# Reading an antibody interface with an ArsR-family regulator

The target is a bacterial DNA-binding transcriptional regulator of the ArsR family, possibly a single domain of it. The site spans helices near both ends of its chain, along with neighbouring loop and strand residues.

Target sequence: MELLEYHAKALKELGHPARLAVYKRLSKAGYQGLPVGSLQKELGIPGSTLSHHLSALMAAGLVKQQRDGRTLFCIAQYDRFDALVAYLQDQCCADEQ

Starting antibody Fv: VH: QVQLQESGPGLVKPSETLSLTCTVSGFSLSGSWLHWVRQAPGKGLEWLGVIVGRGSPLYNTPFTSRLTISVDTSKNQFSLKLSSVTAADTAVYYCARQVLHLNVHWGQGTLVTVSS VL: EIVLTQSPDFQSVTPKEKVTITCRASQSVEILLHWYQQKPDQSPKLLIKHLDIRVSGIPSRFSGSGSGTDFTLTINSLEAEDAATYYCQQDYNNRVTFGQGTKLEIK

Modelled complex:
Amino acid sequence: MELLEYHAKALKELGHPARLAVYKRLSKAGYQGLPVGSLQKELGIPGSTLSHHLSALMAAGLVKQQRDGRTLFCIAQYDRFDALVAYLQDQCCADEQ
Amino acid sequence: QVQLQESGPGLVKPSETLSLTCTVSGFSLSGSWLHWVRQAPGKGLEWLGVIVGRGSPLYNTPFTSRLTISVDTSKNQFSLKLSSVTAADTAVYYCARQVLHLNVHWGQGTLVTVSS
Amino acid sequence: EIVLTQSPDFQSVTPKEKVTITCRASQSVEILLHWYQQKPDQSPKLLIKHLDIRVSGIPSRFSGSGSGTDFTLTINSLEAEDAATYYCQQDYNNRVTFGQGTKLEIK
């Protein structure tokens, strides 16, 4: 997968208001993340809808899930997000050298 | 200008707790990823862990039982405590500050020797 | 834990020649692979981040490439000041590991 397509996928998935809200809430939570149930309750999103949004974010590498006992935690991938932003900023204004 | 400075005892006795502080100047610790990394003499770099703000730290797996990383935002400092040290813990200890879109800023490192 | 294995461990190189250092990850880190330079008695210095993005101020003779599990740092025309130890570093899954290092000396 070329770098353009790799980063375009993250932008595509973040470009949905519900998925952006999911990512923003998880980003605030830090390395511990949030239980899926807590995330659903806070955002007021139906369970099947949240599952679809989480799957899309996970496919783009922006979220991962980790099970701890009977609790499934959703965790933002900060370094993946940082790579996207660095890509967008790289070579800004290079033709004006 | 961001500066990081490690401080603490250069000599620690076996079985005791190694305690270091990193003082950051030029920026608030808020919103920063704050890392500890060490390097044994003649060896490679070893990541110990990270903390963001006053959140729960994330530790490298071999250290989870001995390592504590904490932040004191009022002093613009973050700290490392490593319990039950042995000679294998002798190393140069670095603190580092990472921010989104920015370079990682490293301290100069401080040698800690574990010896009787 | 994601293990990064560098090759070679040590290389003695003539100035002006091309140097290639490889890094292999035990599992995919996608493009979240970075390269550091460390000279004796100095803190590590980031050269390249996120696969191929050169940090500001780093000479253009340094470049990174690869993906997934196999990565390469290239120095196209080695200069004497490039004698140092080089480390690859990944931060996939919010956790950090470093390769064991490649020491580069000038003949």
């Amino acid at each position: 997968m070329e770098l353009l397509e790799y980063h375009a996928k993250a932008l595509k998935e973040l470009g949905h208001p519900a998925r952006l809200a999911v990512y923003k809430r998880l980003s605030k939570a830090g390395y511990q993340g949030l239980p899926v149930g807590s995330l659903q309750k806070e955002l007021g999103i139906p369970g099947s809808t949240l599952s679809h949004h989480l799957s899309a974010l996970m496919a783009a590498g922006l979220v991962k899930q980790q099970r701890d006992g009977r609790t499934l935690f959703c965790i933002a991938q900060y370094d993946r997000f940082d790579a996207l932003v660095a890509y967008l900023q790289d070579q800004c204004c290079a033709d004006e050298q | 200008q961001v500066q990081l400075q490690e401080s603490g005892p250069g000599l620690v006795k076996p079985s005791e707790t190694l305690s270091l502080t990193c003082t950051v100047s030029g920026f608030s610790l808020s919103g920063s990823w704050l890392h500890w990394v060490r390097q044994a003499p003649g060896k490679g770099l070893e990541w110990l862990g990270v903390i963001v703000g006053r959140g729960s730290p994330l530790y490298n797996t071999p250290f989870t039982s001995r390592l504590t990383i904490s932040v004191d935002t009022s002093k613009n400092q973050f700290s490392l405590k490593l319990s039950s040290v042995t000679a294998a813990d002798t190393a140069v200890y670095y603190c580092a500050r990472q921010v989104l879109h920015l370079n990682v800023h490293w301290g100069q490192g401080t040698l800690v020797t574990v010896s009787s | 834990e994601i293990v990064l294995t560098q090759s070679p461990d040590f290389q003695s190189v003539t100035p002006k020649e091309k140097v290639t250092i490889t890094c292999r990850a035990s599992q995919s880190v996608e493009i979240l692979l970075h390269w550091y330079q460390q000279k004796p008695d100095q803190s590590p210095k980031l050269l390249i981040k996120h696969l191929d993005i050169r940090v500001s101020g780093i000479p253009s003779r340094f470049s990174g490439s690869g993906s997934g599990t196999d990565f390469t740092l290239t120095i196209n025309s080695l200069e004497a000041e490039d004698a140092a130890t080089y480390y690859c570093q990944q931060d996939y899954n919010n956790r950090v590991t470093f390769g064991q290092g490649t020491k580069l000396e000038i003949k």

Every structure and binding outcome here is computed rather than measured. Antibody residues carry H: or L: for the heavy or light chain, target residues have no prefix, and numbering runs sequentially along each chain. Each variant is built on and compared with the reference, meaning the best design so far.

## CDR-H3 and the central contacts

The first variant changes H:His101 to Leu in CDR-H3. The histidine rests against Val85 and hydrogen-bonds to Asp82 through its backbone. Predicted affinity probably sinks below that of the starting design. No reliable pose emerges, so we can only infer that a purely hydrophobic side chain suits this spot poorly.

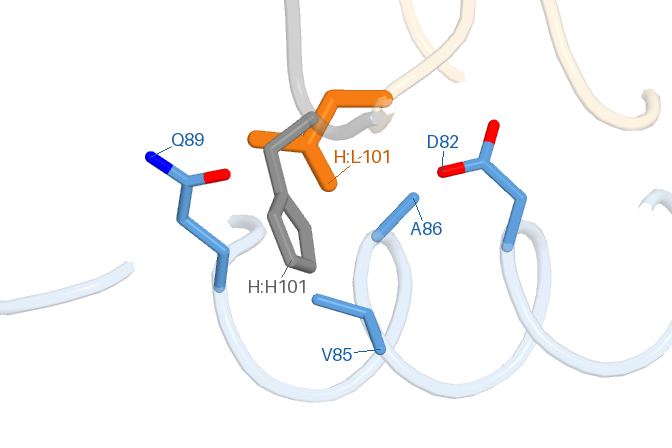
H:His101 to Leu, with the old side chain in gray, the new one in orange, and target Asp82, Val85, Ala86 and Gln89 in blue. In every panel, a dashed line is a polar contact in that particular model; only those that persist from model to model count as bonds in the text.

Changing H:His101 to Asn replaces the same residue beside Asp82 and Val85. In the model this looks like a far better binder, and it becomes the reference. Asparagine keeps the backbone bond, sits against Ala86 and adds a hydrogen bond to Gln89, while H:Leu100 loses contact with Asp82. Amides can both donate and accept hydrogen bonds, and the pairing with Gln89 plausibly explains the gain.

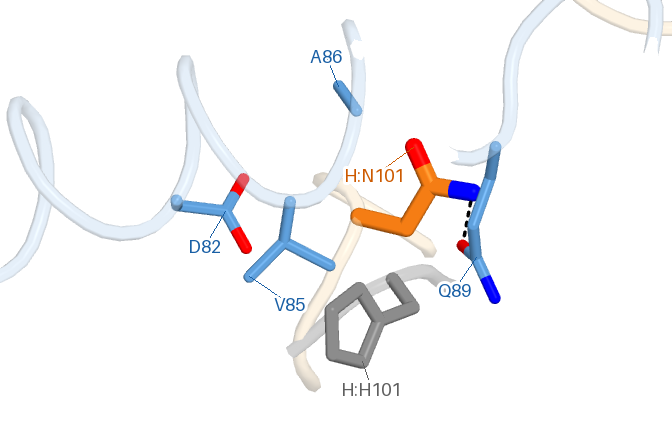
H:His101 to Asn beside target Asp82, Val85, Ala86 and Gln89.

The next variant combines H:Trp33 to His with L:Asp91 to Asn. The tryptophan hydrogen-bonds to Tyr31 and lies against both Tyr31 and Tyr78; the aspartate touches Asp79, another negative charge. Given both substitutions, the antibody is expected to bind better, and both are carried forward.

H:His33 retains the Tyr31 bond and the Tyr78 contact. L:Asn91 hydrogen-bonds to Asp79, as H:Gln98 now does too. Relief of charge repulsion is an attractive explanation, but neither substitution is tested alone, so the credit cannot be divided.

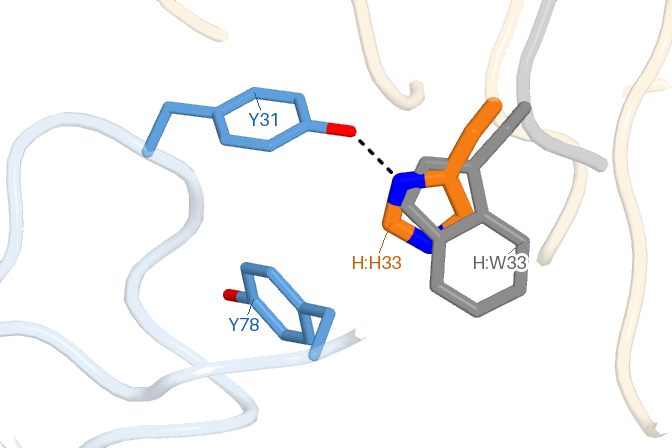
H:Trp33 to His with target Tyr31 and Tyr78.

Back in CDR-H3, H:Asn101 to Arg replaces the residue that bonds to Asp82 and Gln89 and touches Ala86. Computed affinity probably stays level with the reference, which keeps asparagine. Arginine preserves both bonds and lies along Val85, Ala86 and Gln89. Elsewhere, H:Ser56 gains contact with Gln32 and L:His50 leaves Ala86. A long side chain apparently fits if it still offers Gln89 a polar partner.

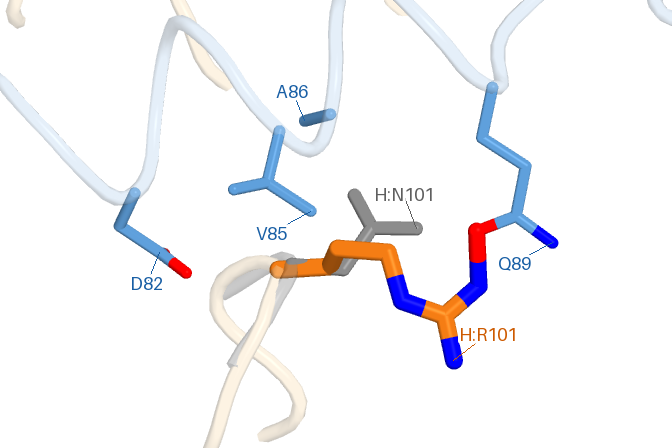
H:Asn101 to Arg near target Asp82, Val85, Ala86 and Gln89.

## The helical face and its borders

In CDR-L2, L:Leu51 to Ala shortens a side chain that touches Leu3 on the target's N-terminal helix. The modelled variant looks like neither a better nor a worse binder and is set aside. Alanine makes no consistent target contact, suggesting that this leucine pairing contributes little.

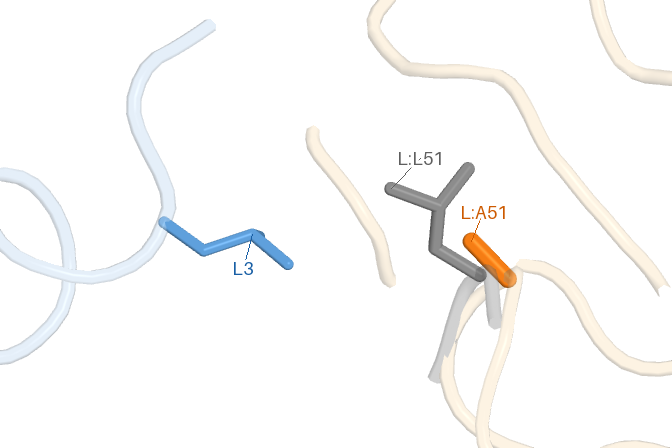
L:Leu51 to Ala with target Leu3.

In CDR-L1, L:Leu32 to Lys alters a residue lying against Asp79 and Arg80. With lysine, the antibody is predicted to bind far worse, so leucine stays. There is no dependable pose to inspect. Although Asp79 might seem to invite a positive charge, repulsion from Arg80 or the cost of stripping water from the lysine could outweigh that attraction.

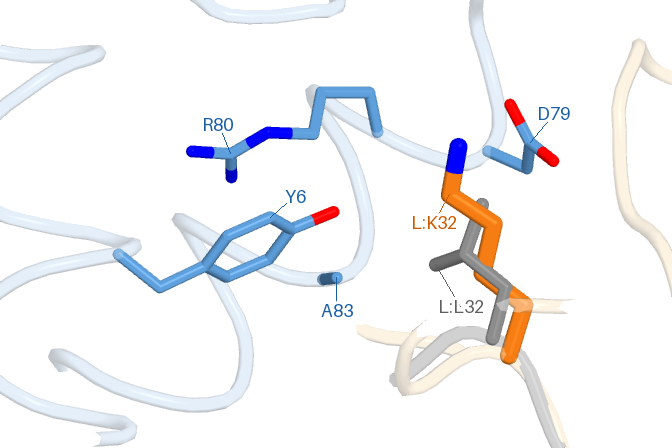
L:Leu32 to Lys among target Tyr6, Asp79, Arg80 and Ala83.

Next, H:Asn101 to His comes with H:Leu102 to Tyr. Both original residues bond to Asp82 through their backbones, and the asparagine also engages Ala86 and Gln89. Predicted affinity falls far below the reference, and the pair is dropped.

The loop now meets a different patch: H:His101 touches Gln32 and Phe73 and bonds to the Gly33 backbone, while H:Tyr102 only grazes Asp68. Contacts with Val85 and Ala86 disappear, as does the bond from L:Tyr92 to Lys64. Histidine's earlier showing makes it a suspect, though the bulky tyrosine may also unseat the loop.

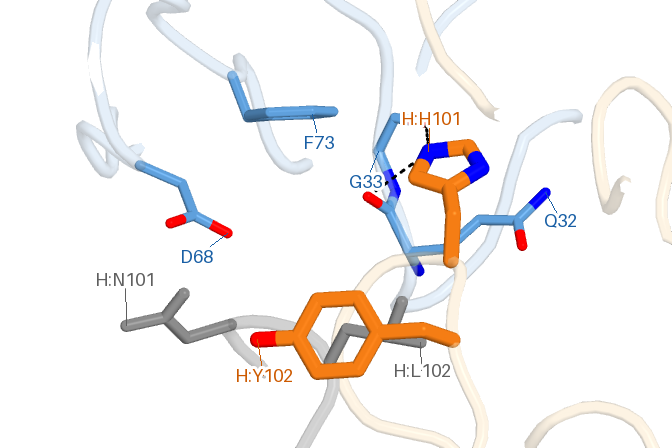
H:Asn101 to His and H:Leu102 to Tyr, with the old binder laid onto the new pose, near target Gln32, Gly33, Asp68 and Phe73.

Another pair, H:Val52 to Thr and L:Ile53 to Leu, involves separate parts of the site. The valine contacts Tyr31, and the isoleucine contacts Ala86 and Asp90. This looks like an equivalent binder in the prediction, and neither substitution is kept. Both new residues retain those partners, while H:Ser56 gains a bond to the Tyr31 backbone and L:His50 loses Ala86. Similar side-chain sizes probably preserve the fit.

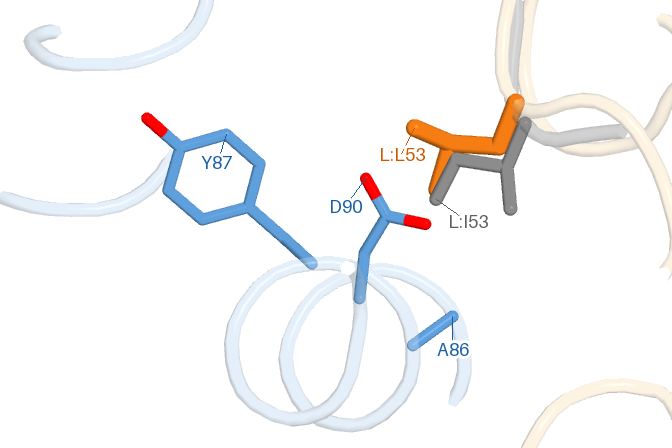
L:Ile53 to Leu beside target Ala86, Tyr87 and Asp90.

H:Gln98 to Leu changes a CDR-H3 residue that hydrogen-bonds to Asp79. With this substitution the antibody is expected to bind worse, so glutamine remains. Leucine finds no lasting target contact. H:Asn101 takes over the Val85 contact from H:Leu100, H:Leu102 loses its backbone bond to Asp82, and L:His50 leaves Ala86. The glutamine may therefore both satisfy Asp79 and help position the loop.

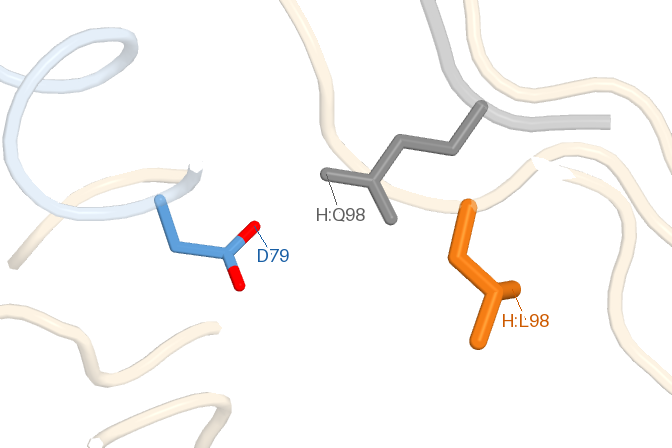
H:Gln98 to Leu with target Asp79.

## CDR-L1, CDR-L3 and their neighbours

L:Ile31 to Val removes one carbon from a side chain nestled against Leu3 and Tyr6. Modelled affinity probably holds level, and the reference is unchanged. Valine reaches both partners, although L:Leu51 loses touch with Leu3. Either branched hydrophobic residue seems adequate here.

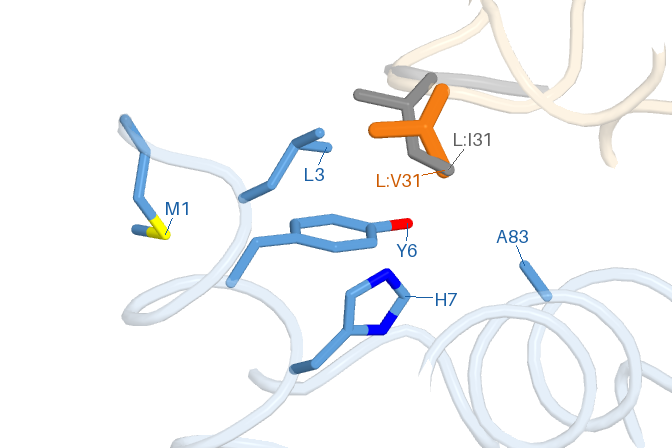
L:Ile31 to Val among target Met1, Leu3, Tyr6, His7 and Ala83.

H:Ile51 to Leu is paired with L:Asn94 to Ile. The heavy-chain isoleucine only brushes Tyr31, whereas the asparagine rests against it and hydrogen-bonds to the backbones of Ala76 and Tyr78. The computed variant looks like a worse binder and is not retained.

H:Leu51 remains marginal. L:Ile94 keeps the Tyr31 contact but loses both bonds, while H:Leu100 gains a backbone bond to Tyr78. Leaving polar target backbone facing a hydrocarbon is a plausible cost, though the paired substitution prevents a firm assignment.

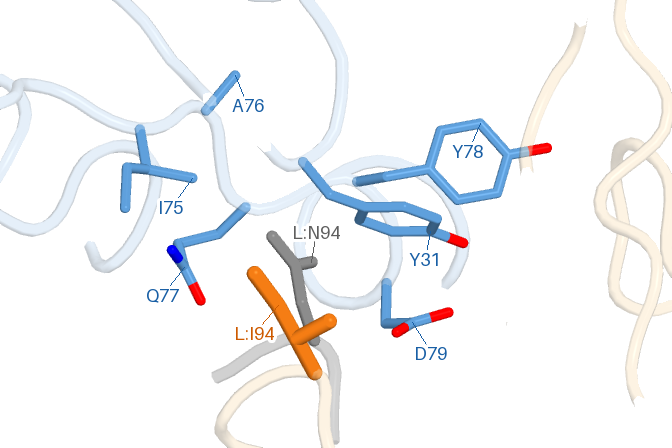
L:Asn94 to Ile beside target Tyr31 and Ile75 through Asp79.

L:Asn94 to Trp, on its own, replaces that same partner of Tyr31, Ala76 and Tyr78. Given tryptophan, the antibody is predicted to bind about as well, and asparagine stays. Tryptophan keeps a bond to the Ala76 backbone and spreads across Gly30, Tyr31 and Tyr78.

Tyr31 loses its bond to H:His33 and its contacts with H:Val50 and H:Val52, but gains a bond to the H:Ser56 backbone; L:Asn93 also settles against Gln77. These gains and losses may roughly cancel.

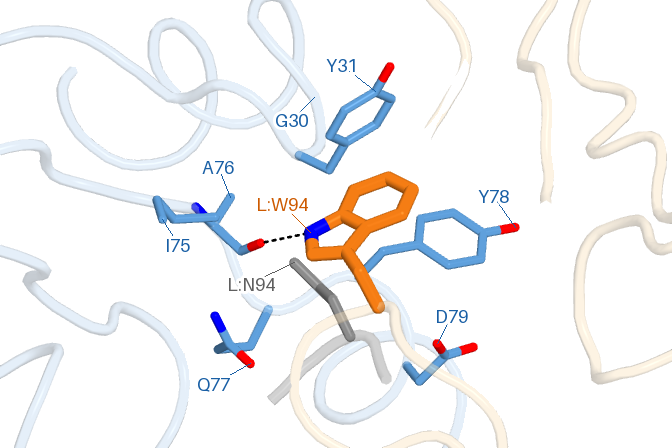
L:Asn94 to Trp with target Gly30, Tyr31 and Ile75 through Asp79.

L:Glu30 to Asp arrives together with L:Asn93 to Phe. The glutamate touches and hydrogen-bonds to Tyr6, and the asparagine lies against Lys64. Expected affinity drops far below the reference, so both are discarded. No trustworthy pose is available to explain this. Aspartate might fall short of Tyr6, or phenylalanine might crowd a polar patch, but neither effect is isolated.

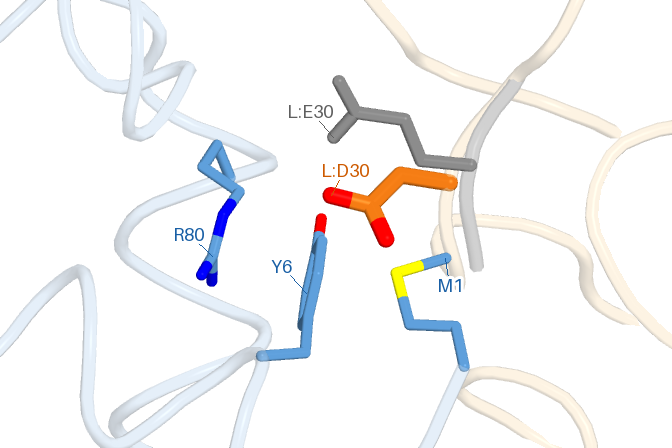
L:Glu30 to Asp, with the variant laid onto the earlier design's pose, near target Met1, Tyr6 and Arg80.

## Along the helix from Asp79 to Gln89

Here H:Asn101 to His is combined with L:Leu32 to Tyr. The asparagine engages Asp82, Ala86 and Gln89, while the leucine meets Asp79 and Arg80. The prediction makes this look like a far worse binder, and it is left behind. Its pose is uncertain. Restoring histidine probably gives up the earlier gain, and tyrosine may be too bulky, though its own effect is unknown.

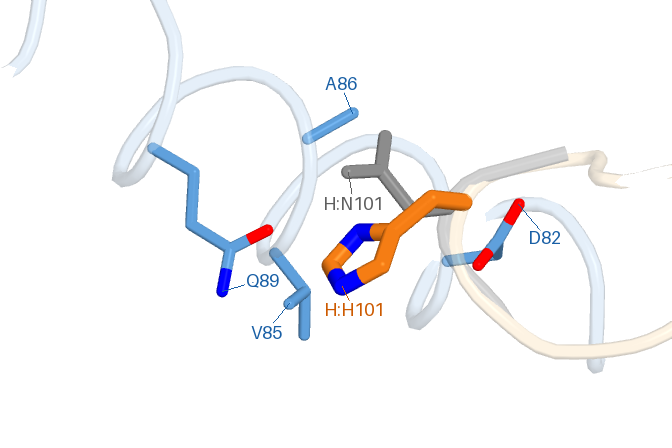
H:Asn101 to His near target Asp82, Val85, Ala86 and Gln89.

H:Asn101 to Ser puts a small hydroxyl side chain in place of the amide beside Asp82, Ala86 and Gln89. With serine, the antibody is predicted to bind better, and this becomes the reference. Serine keeps the backbone bond to Asp82, the Ala86 contact and the Gln89 bond, while L:His50 loses Ala86. These contacts do not explain the improvement; perhaps serine makes the same bonds with less strain.

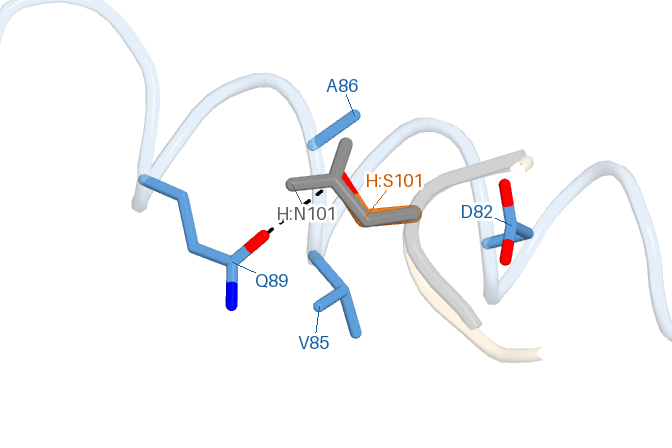
H:Asn101 to Ser with target Asp82, Val85, Ala86 and Gln89.

L:Asn91 to Gly removes a side chain that touches and hydrogen-bonds to Asp79. Predicted affinity probably matches the reference, so asparagine is retained. Glycine scarcely reaches Asp79, and H:Gln98 loses its bond there, but L:His34 and L:His50 form new ones to that aspartate. Contacts also shift around Gln77 and Ala86. Asp79 seems able to accept alternative polar partners.

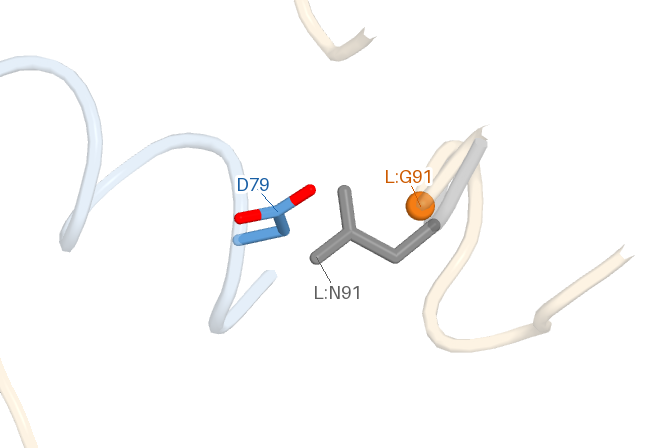
L:Asn91 to Gly beside target Asp79.

In the framework, L:Lys49 to Ser changes a residue that only skims Ala86. The modelled variant looks neither stronger nor weaker as a binder and is not adopted. Serine is just as peripheral. Asp79 again exchanges H:Gln98 for L:His34 and L:His50, while H:Ser101 loses Ala86 and H:Leu102 loses its Asp82 bond. These indirect changes apparently balance.

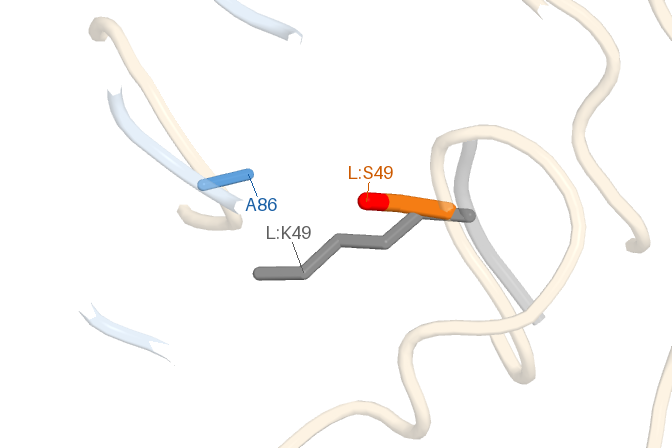
L:Lys49 to Ser with target Ala86.

## What this target wants from a binder

The best design overall carries H:Trp33 to His, H:His101 to Ser and L:Asp91 to Asn. It has a confidently modelled interface and is predicted to bind far better than the start.

Final sequence: VH: QVQLQESGPGLVKPSETLSLTCTVSGFSLSGSHLHWVRQAPGKGLEWLGVIVGRGSPLYNTPFTSRLTISVDTSKNQFSLKLSSVTAADTAVYYCARQVLSLNVHWGQGTLVTVSS VL: EIVLTQSPDFQSVTPKEKVTITCRASQSVEILLHWYQQKPDQSPKLLIKHLDIRVSGIPSRFSGSGSGTDFTLTINSLEAEDAATYYCQQNYNNRVTFGQGTKLEIK

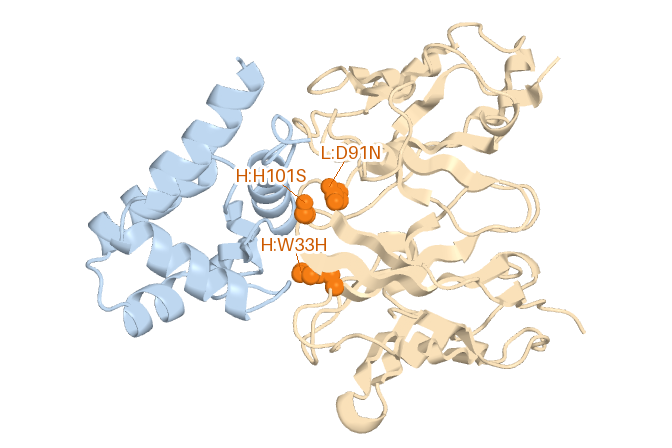
The whole final complex, with the target pale blue, the binder pale orange and the side chains that differ from the start as orange spheres.

The predictions favor polar partners along the helix bearing Asp79, Asp82 and Gln89. At H:101, they prefer a side chain that hydrogen-bonds to Gln89: serine leads, asparagine and arginine follow, and histidine and leucine trail. The backbone at H:101 and H:102 engages Asp82. Around Asp79, they favor glutamine at H:98 and a neutral residue at L:91, although the removal of that position's negative charge is only assessed alongside H:His33.

Elsewhere, the favored arrangement surrounds Tyr31 with H:His33, H:Val50, H:Val52 and H:Leu58, gives L:94 a side chain able to bond to the target backbone, and places a branched hydrophobic residue at L:31 against Leu3 and Tyr6. Leucine remains the preferred choice at L:32, while L:49 and L:51 tolerate smaller residues.

The predictions argue against leucine at H:98 or H:101, lysine at L:32, and the combination of aspartate at L:30 with phenylalanine at L:93. Larger side chains at H:101 and L:94 touch more of the target without improving predicted binding, so matching its polar groups appears more useful than adding bulk.